User: The target is an ABM domain-containing protein, and the binder is a nanobody.

Target sequence: MMAAPAAITVVARWQALPGRTADVLVLAAALRRQSLAEPGCLGYEVFREVDDPATILLLERYRDPVAVEAHRASPHYRELLVERILPLLAQRQVELLRA

Starting nanobody: QVQLVETGGGLVQPGGSLRLSCAASGFTGTVELSGWARQVPGKGLEWVSYILESGTIYYQSSVKGRFTISRDNAKSTVYLQMNSLKPEDTAVYYCARLVLFPLSPYSENIRAYWGQGTQVTVSS

In silico complex, binder last:
């Protein structure tokens, strides 16, 4: 019996351009809804930094590395994150953590 | 040492044309976005046009049909052809890049880089 692949937690930190945080959050809410519909997405949470209105933290959970790849290949990742959110960011940091 | 250098700005009368160029050097990551933003007095930076890594192009509605963005990847250069210029197009134009750095199999950054800006003035 083969061991199941390890679950993946993704921590993303976004720095929005000045004055663009609200626009990013609207798009992030749409991205969250569509990501949660993915079979391999176990969680997708979006948080604001308490003292820095431009900083947004994302905590995402995926069943395994294949699920992460499916998320990154999805139409909603391309249409919302790549095409609309990234242009509103000064910086994006992403770390993947194994369970 | 990364660098973005804009050229082609200047003074032009309403209805005129200018072509901006942005030469990039020293970049080692993957370019996710290249494009042009402008600083209009009293407002923050606003995107004018950009090209995504996929080739998808965005234009701000106020310039669509008048401005054309293009790139030459061999020269690491992005261009903005600006036709039918209006006084409201007066701004400092900055070229910008979003660059992906795959730091490890488990960590990556995207960072925005900006040029020094070139002044475009549309006035009689």
């Amino acid at each position: 019996m083969m061991a199941a692949p390890a679950a993946i937690t993704v921590v993303a930190r976004w720095q929005a351009l000045p004055g663009r945080t609200a626009d990013v959050l609207v798009l992030a809410a749409a991205l969250r809804r569509q990501s949660l519909a993915e079979p391999g997405c176990l969680g997708y949470e979006v948080f604001r930094e308490v003292d820095d209105p431009a900083t947004i933290l994302l905590l995402e959970r995926y069943r395994d590395p294949v699920a992460v790849e499916a998320h990154r290949a999805s139409p909603h990742y391309r249409e919302l994150l790549v095409e609309r959110i990234l242009p509103l960011l000064a910086q994006r940091q992403v770390e993947l953590l194994r369970a | 040492q990364v660098q973005l250098v804009e050229t082609g700005g200047g003074l032009v009368q309403p209805g005129g044309s200018l072509r901006l160029s942005c030469a990039a050097s020293g970049f080692t990551g993957t370019v996710e976005l290249s494009g042009w933003a402008r600083q209009v007095p009293g407002k923050g930076l606003e995107w004018v046009s950009y090209i995504l890594e996929s080739g998808t192009i965005y234009y701000q509605s106020s310039v669509k049909g008048r401005f054309t963005i293009s790139r030459d990847n061999a020269k690491s250069t992005v261009y903005l052809q600006m036709n039918s210029l209006k006084p409201e197009d007066t701004a400092v134009y900055y070229c910008a890049r979003l660059v992906l750095f795959p730091l490890s199999p488990y960590s990556e950054n995207i960072r925005a880089y900006w040029g020094q800006g070139t002044q475009v003035t549309v006035s009689s």

What site does the nanobody cover?

Reply: It covers a helical patch carrying target V82, E83, L86 and P87, and the strand that follows from A90. The binder's CDR3 pairs with that strand through backbone hydrogen bonds, while CDR1, CDR2 and framework W47 meet the helix. Numbering runs sequentially along each chain, without an antibody scheme. All structures and outcomes here are predictions, and none comes from a binding measurement.

User: What happens with S to N at position 107 and R to V at position 111?

Reply: Both sit in CDR3, where S107 brushes target V94 and E95, and R111 brushes A90 and Q91. The mutant shows a large predicted loss. It has no reliable placement on the target, and the light original contacts do not explain why.

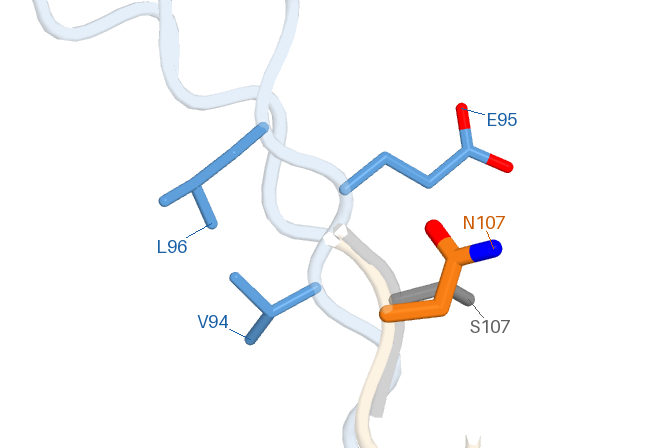
S to N at position 107 near target V94, E95 and L96, with the old side chain gray, the new one orange and target residues blue. Here and below, any dashes link polar atoms that lie close in one sampled model; some don't hold up in repeat predictions, and the text doesn't count them.

User: And E to Y at position 108?

Reply: E108, in CDR3, forms salt bridges with target R72 and R92, and meets V94 through packing and a backbone hydrogen bond. The swap comes out far behind in the prediction. Tyrosine keeps the V94 contacts and binder S107 gains packing against target E95, but both salt bridges vanish. A negative charge probably matters beside these arginines.

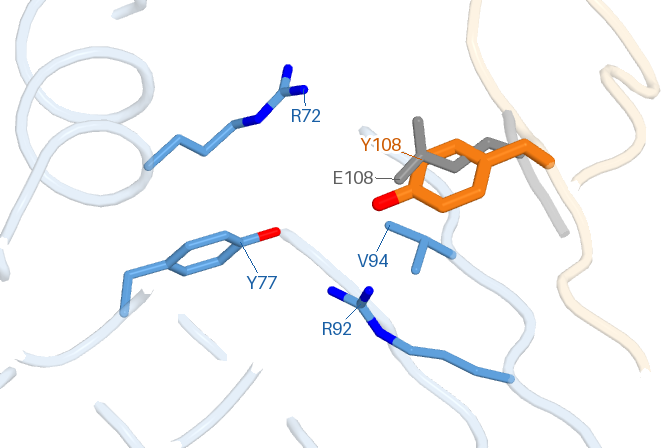
E to Y at position 108, with target R72, Y77, R92 and V94.

User: What about N to T at position 109 with I to V at position 110?

Reply: In CDR3, N109 grazes target Q91, R92 and Q93, while I110 rests against L86 and R92 and bonds to the R92 backbone. This is a much poorer predicted binder, with no dependable pose. Neither swap can be blamed individually.

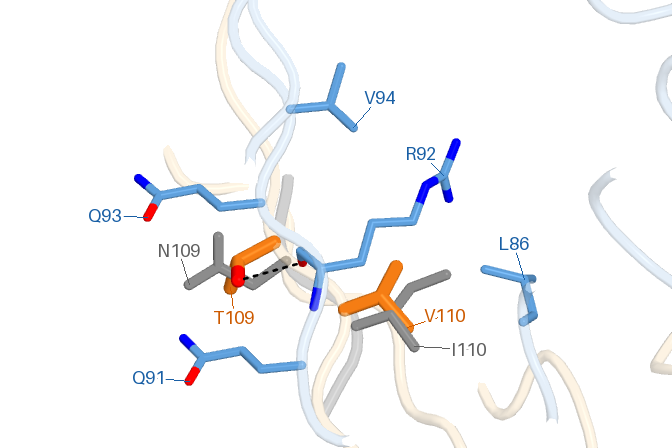
N to T at position 109 and I to V at position 110, with target L86 and Q91 through V94.

User: How about N to S at position 109 and A to N at position 112?

Reply: N109 lies lightly along the target strand, and A112, also in CDR3, packs against target A90 and pairs with its backbone. The combination is computed to be strongly unfavorable. The binder's placement becomes uncertain, leaving no contacts to explain the result.

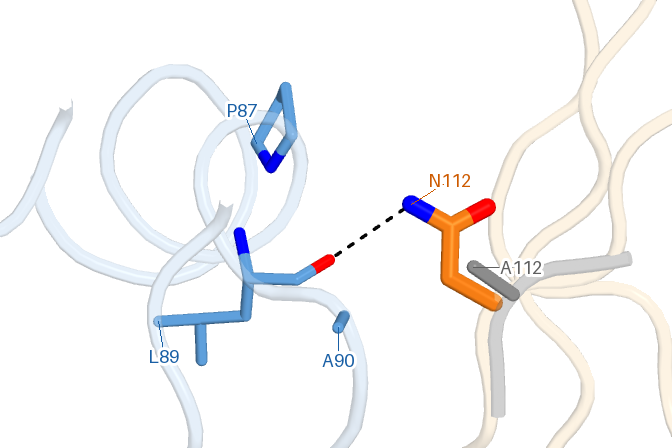
A to N at position 112, with target P87, L89 and A90.

User: What of E to M at position 108 and A to G at position 112?

Reply: E108 pairs with target R72 and R92, and A112 sits against A90. The predicted loss is large, and no trustworthy pose emerges. Methionine removes the charge and glycine makes the backbone more flexible, so either could weaken the strand pairing.

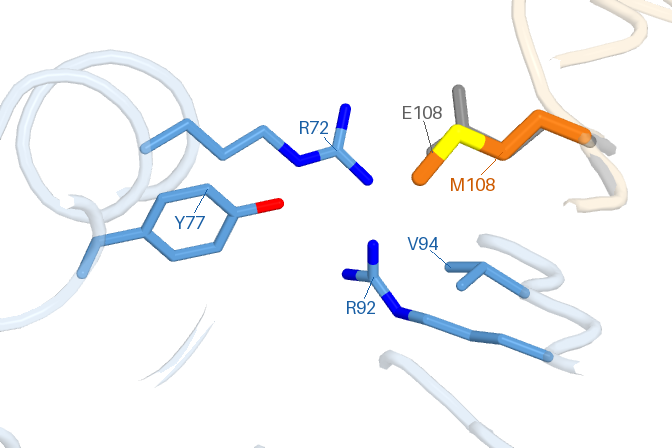
E to M at position 108, with target R72, Y77, R92 and V94.

User: Suppose the swaps are L to I at position 98 and I to Y at position 110.

Reply: Both CDR3 residues lean on target L86, and I110 also contacts R92. The mutant comes out well behind in the prediction. Those contacts survive, and Y110 adds a hydrogen bond to target R92, but binder E108 loses its salt bridge to that arginine. The bulky tyrosine may disturb a more valuable interaction than it adds, though its effect is not isolated.

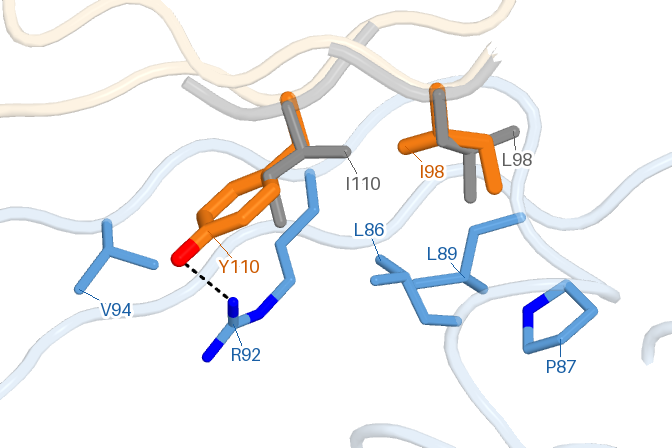
L to I at position 98 and I to Y at position 110, with target L86, P87 and R92.

User: And L to W at position 98, again with I to Y at position 110?

Reply: The original leucine and isoleucine share the surface of target L86. Replacing them gives a much poorer predicted binder whose position is unresolved. Two large aromatic side chains may be too much for this space.

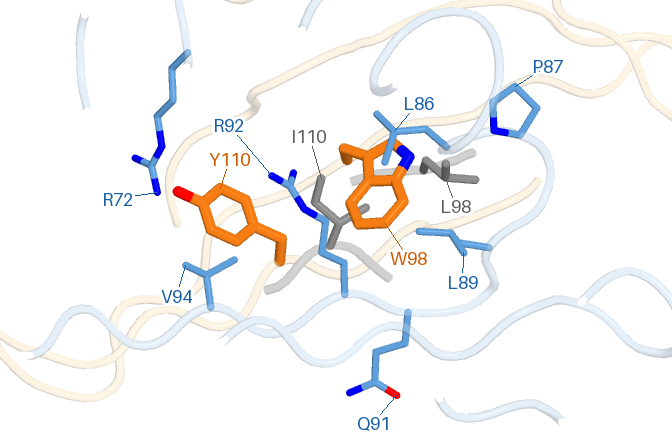
L to W at position 98 and I to Y at position 110, with target L86, L89 and R92.

User: What about T to K at position 56 and A to Q at position 112?

Reply: T56, in CDR2, just reaches target E83, and A112 contacts A90. The pair brings a predicted gain and becomes the working design. K56 lies against target E83 and forms a salt bridge with it. Q112 keeps the A90 contacts and adds hydrogen bonds to the backbone of target P87 and L89. The charge match, the amide's extra reach or both could account for the gain.

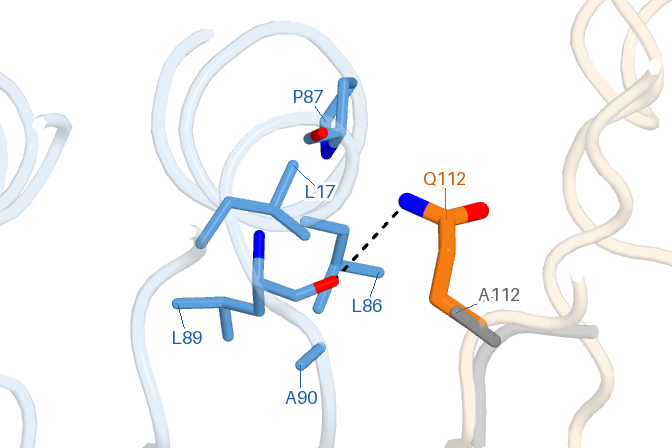
A to Q at position 112, with target L17, L86, P87, L89 and A90.

User: From there, what do L to I at position 98 and E to Y at position 108 do?

Reply: L98 touches target L86, and E108 now has its salt bridge with R92 alone. They bring a large predicted loss. I98 still meets L86, while Y108 gives up the salt bridge, hydrogen bonds to target R72 and lies against V94 and L96. The binder shifts, with L33, W47 and Y50 losing contacts to target P87 or E83 as new ones form around V82 and E83. These apparently cannot replace the original arrangement.

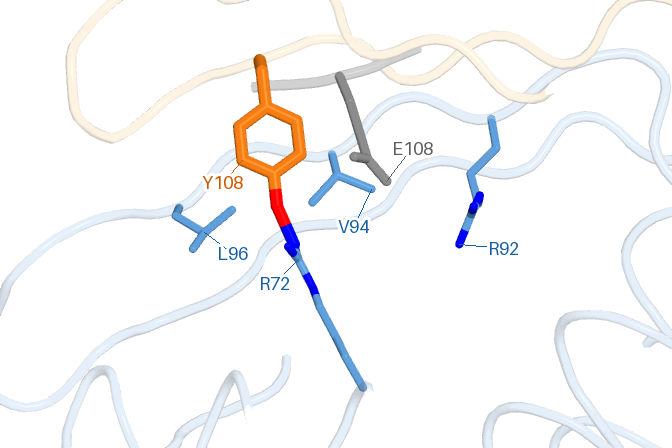
E to Y at position 108, with target R72, R92, V94 and L96.

User: And E to Y at position 108 with R to Y at position 111?

Reply: E108 engages target R92 and V94, while R111 skims A90 and Q91. This mutant falls far behind in the prediction and lacks a credible pose. Losing the acid is a plausible cause, although position 111 may contribute.

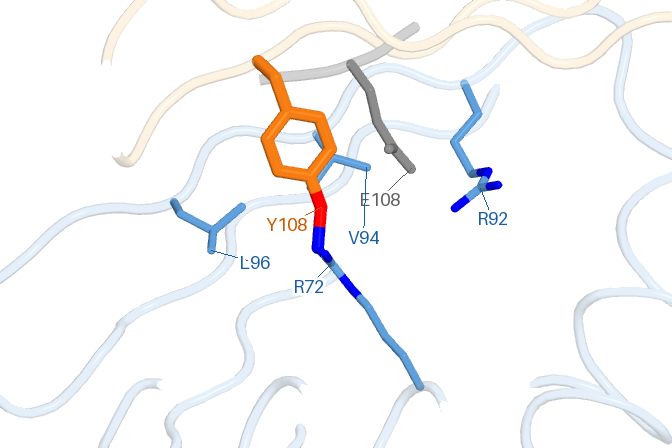
E to Y at position 108, beside target R72, R92, V94 and L96.

User: What does I to V at position 110 do alone?

Reply: I110 packs against target L86 and R92. Predicted binding is essentially unchanged, and the working design keeps isoleucine. Valine preserves the backbone bond to R92 but loses the packing, and binder N109 no longer presses on target Q93. That packing seems dispensable, which casts suspicion on threonine 109 in the earlier pair, although the background differs.

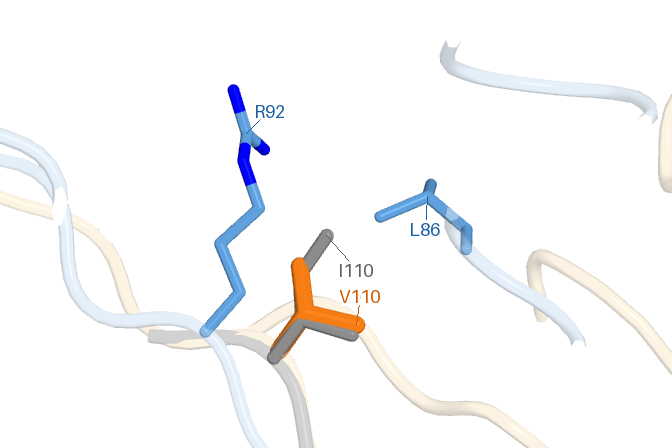
I to V at position 110, with target L86 and R92.

User: How about Y to V at position 50 with E to Y at position 108?

Reply: Y50, in CDR2, hydrogen bonds to the target E83 backbone and rests on P87, while E108 pairs with R92. The mutant is computed to be highly unfavorable and cannot be placed reliably. It may weaken the helix and strand contacts at once.

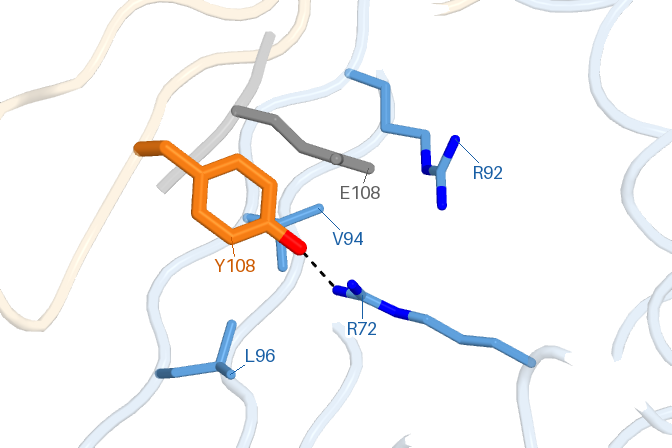
E to Y at position 108, near target R72, R92, V94 and L96.

User: What about L to R at position 52 and K to Y at position 56?

Reply: Both CDR2 residues lie against target E83, with K56 supplying a salt bridge. The result is a large predicted loss, without a settled pose. Arginine at 52 apparently cannot make up for removing the leucine and lysine, but the two effects cannot be separated.

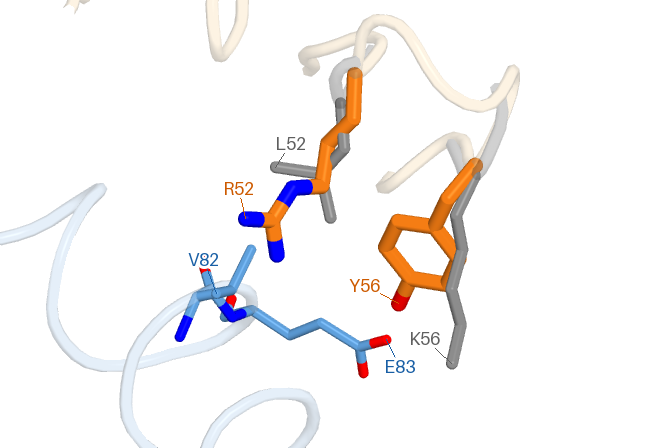
L to R at position 52 and K to Y at position 56, laid onto the earlier design's pose beside target V82 and E83.

User: And L to I at position 98 with Y to W at position 106?

Reply: L98 meets target L86, and Y106, in CDR3, packs against L96 and pairs with its backbone. This is a far poorer predicted binder, with no clear docking arrangement. Shape may matter despite the similar chemistry. Every mutant changing L98 loses in the prediction, but each carries another swap too.

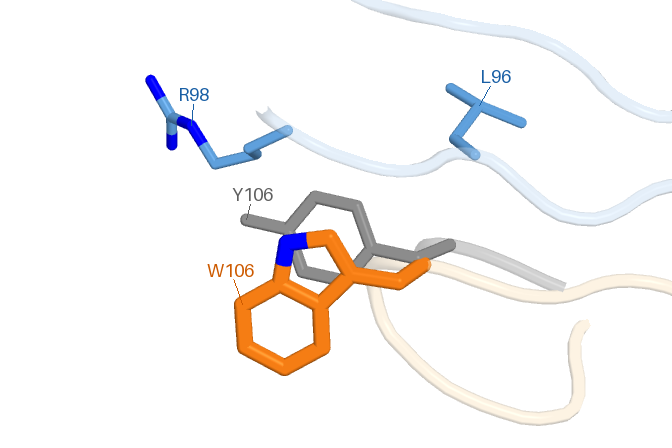
Y to W at position 106, with target L96 and R98.

User: What happens with S to E at position 34?

Reply: S34, in CDR1, has no consistent target contact. The swap is computed to be strongly unfavorable. Glutamate makes no lasting contact either, so the interface offers no explanation. A larger, charged side chain might disturb the nanobody's own packing.

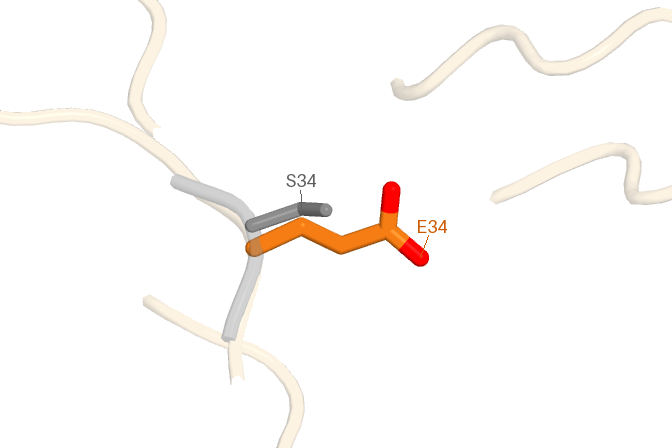
S to E at position 34, with no target residue close enough to draw.

User: And S to G at position 107?

Reply: S107 lightly touches target V94 and E95. The mutant comes out far behind in the prediction. Glycine grazes only V94, and binder N109 loses its packing against target Q93. Since the earlier mutant with asparagine here also loses, serine may suit the loop's shape, with glycine perhaps too flexible.

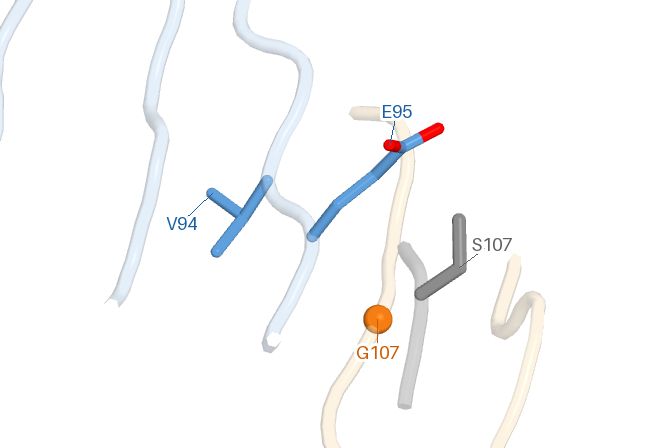
S to G at position 107, with target V94 and E95.

User: What about E to L at position 32?

Reply: E32, in CDR1, makes no persistent target contact. The mutant is a better predicted binder and becomes the working design. L32 just brushes target L86. Replacing a charge with a nonpolar group near that hydrophobic surface may help, though so faint a contact is only a partial explanation.

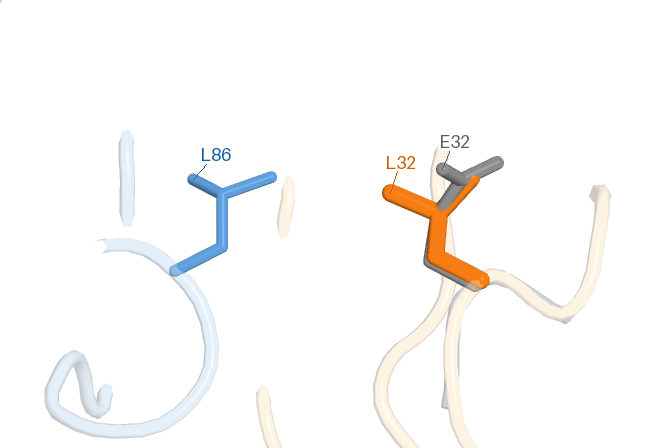
E to L at position 32, with target L86.

User: And I to V at position 110 with R to K at position 111?

Reply: I110 rests against target L86 and R92, and R111 skims A90 and Q91. The pair comes out ahead in the prediction and is carried forward. V110 retains only the backbone bond to R92, while K111 keeps the light contacts and positive charge. Valine alone is neutral in an earlier background, hinting at a role for lysine or the combination, but the contacts do not explain the gain.

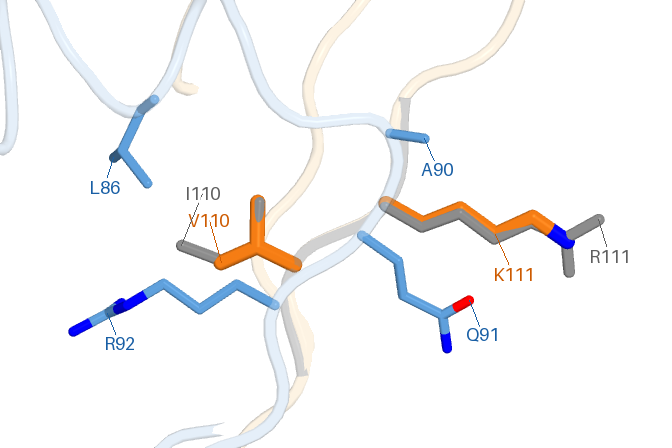
I to V at position 110 and R to K at position 111, with target L86, A90, Q91 and R92.

User: Which design is best overall?

Reply: It is this working design, carrying L32, K56, V110, K111 and Q112. It is a far better predicted binder than the start, with a confidently modelled interface.

Final sequence: QVQLVETGGGLVQPGGSLRLSCAASGFTGTVLLSGWARQVPGKGLEWVSYILESGKIYYQSSVKGRFTISRDNAKSTVYLQMNSLKPEDTAVYYCARLVLFPLSPYSENVKQYWGQGTQVTVSS

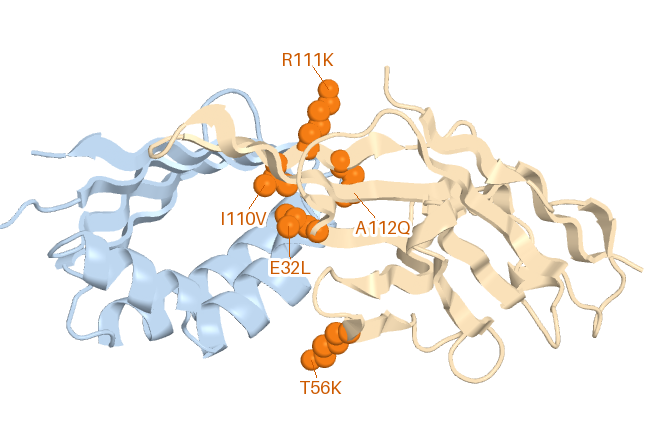
The whole final complex, with the target pale blue, the binder pale orange and side chains that differ from the start as orange spheres.

User: What does this target want from a binder?

Reply: The predictions favor a CDR3 that pairs with the target strand, joining the backbones of binder positions 106, 108, 110 and 112 to target L96, V94, R92 and A90. Along it they favor serine at 107, glutamate at 108 facing target R92, and a compact branched side chain at 110. The best design also keeps a positive charge at 111 and has glutamine at 112 reaching the target L89 backbone.

At the helix, the favored arrangement puts binder L33, W47 and Y50 around target P87, and binder L98 against target L86, with a nonpolar residue nearby at 32. Binder L52 and a lysine at 56 meet target E83, though K56 and Q112 are only assessed as a gain together. Framework W114 adds packing against target L17.

The predictions argue against removing the acid at 108, or placing glycine at 107 or glutamate at 34. Less directly, paired swaps caution against aromatics at 98 and 110, and against replacing N109. Even positions with little or no target contact can change predicted binding greatly.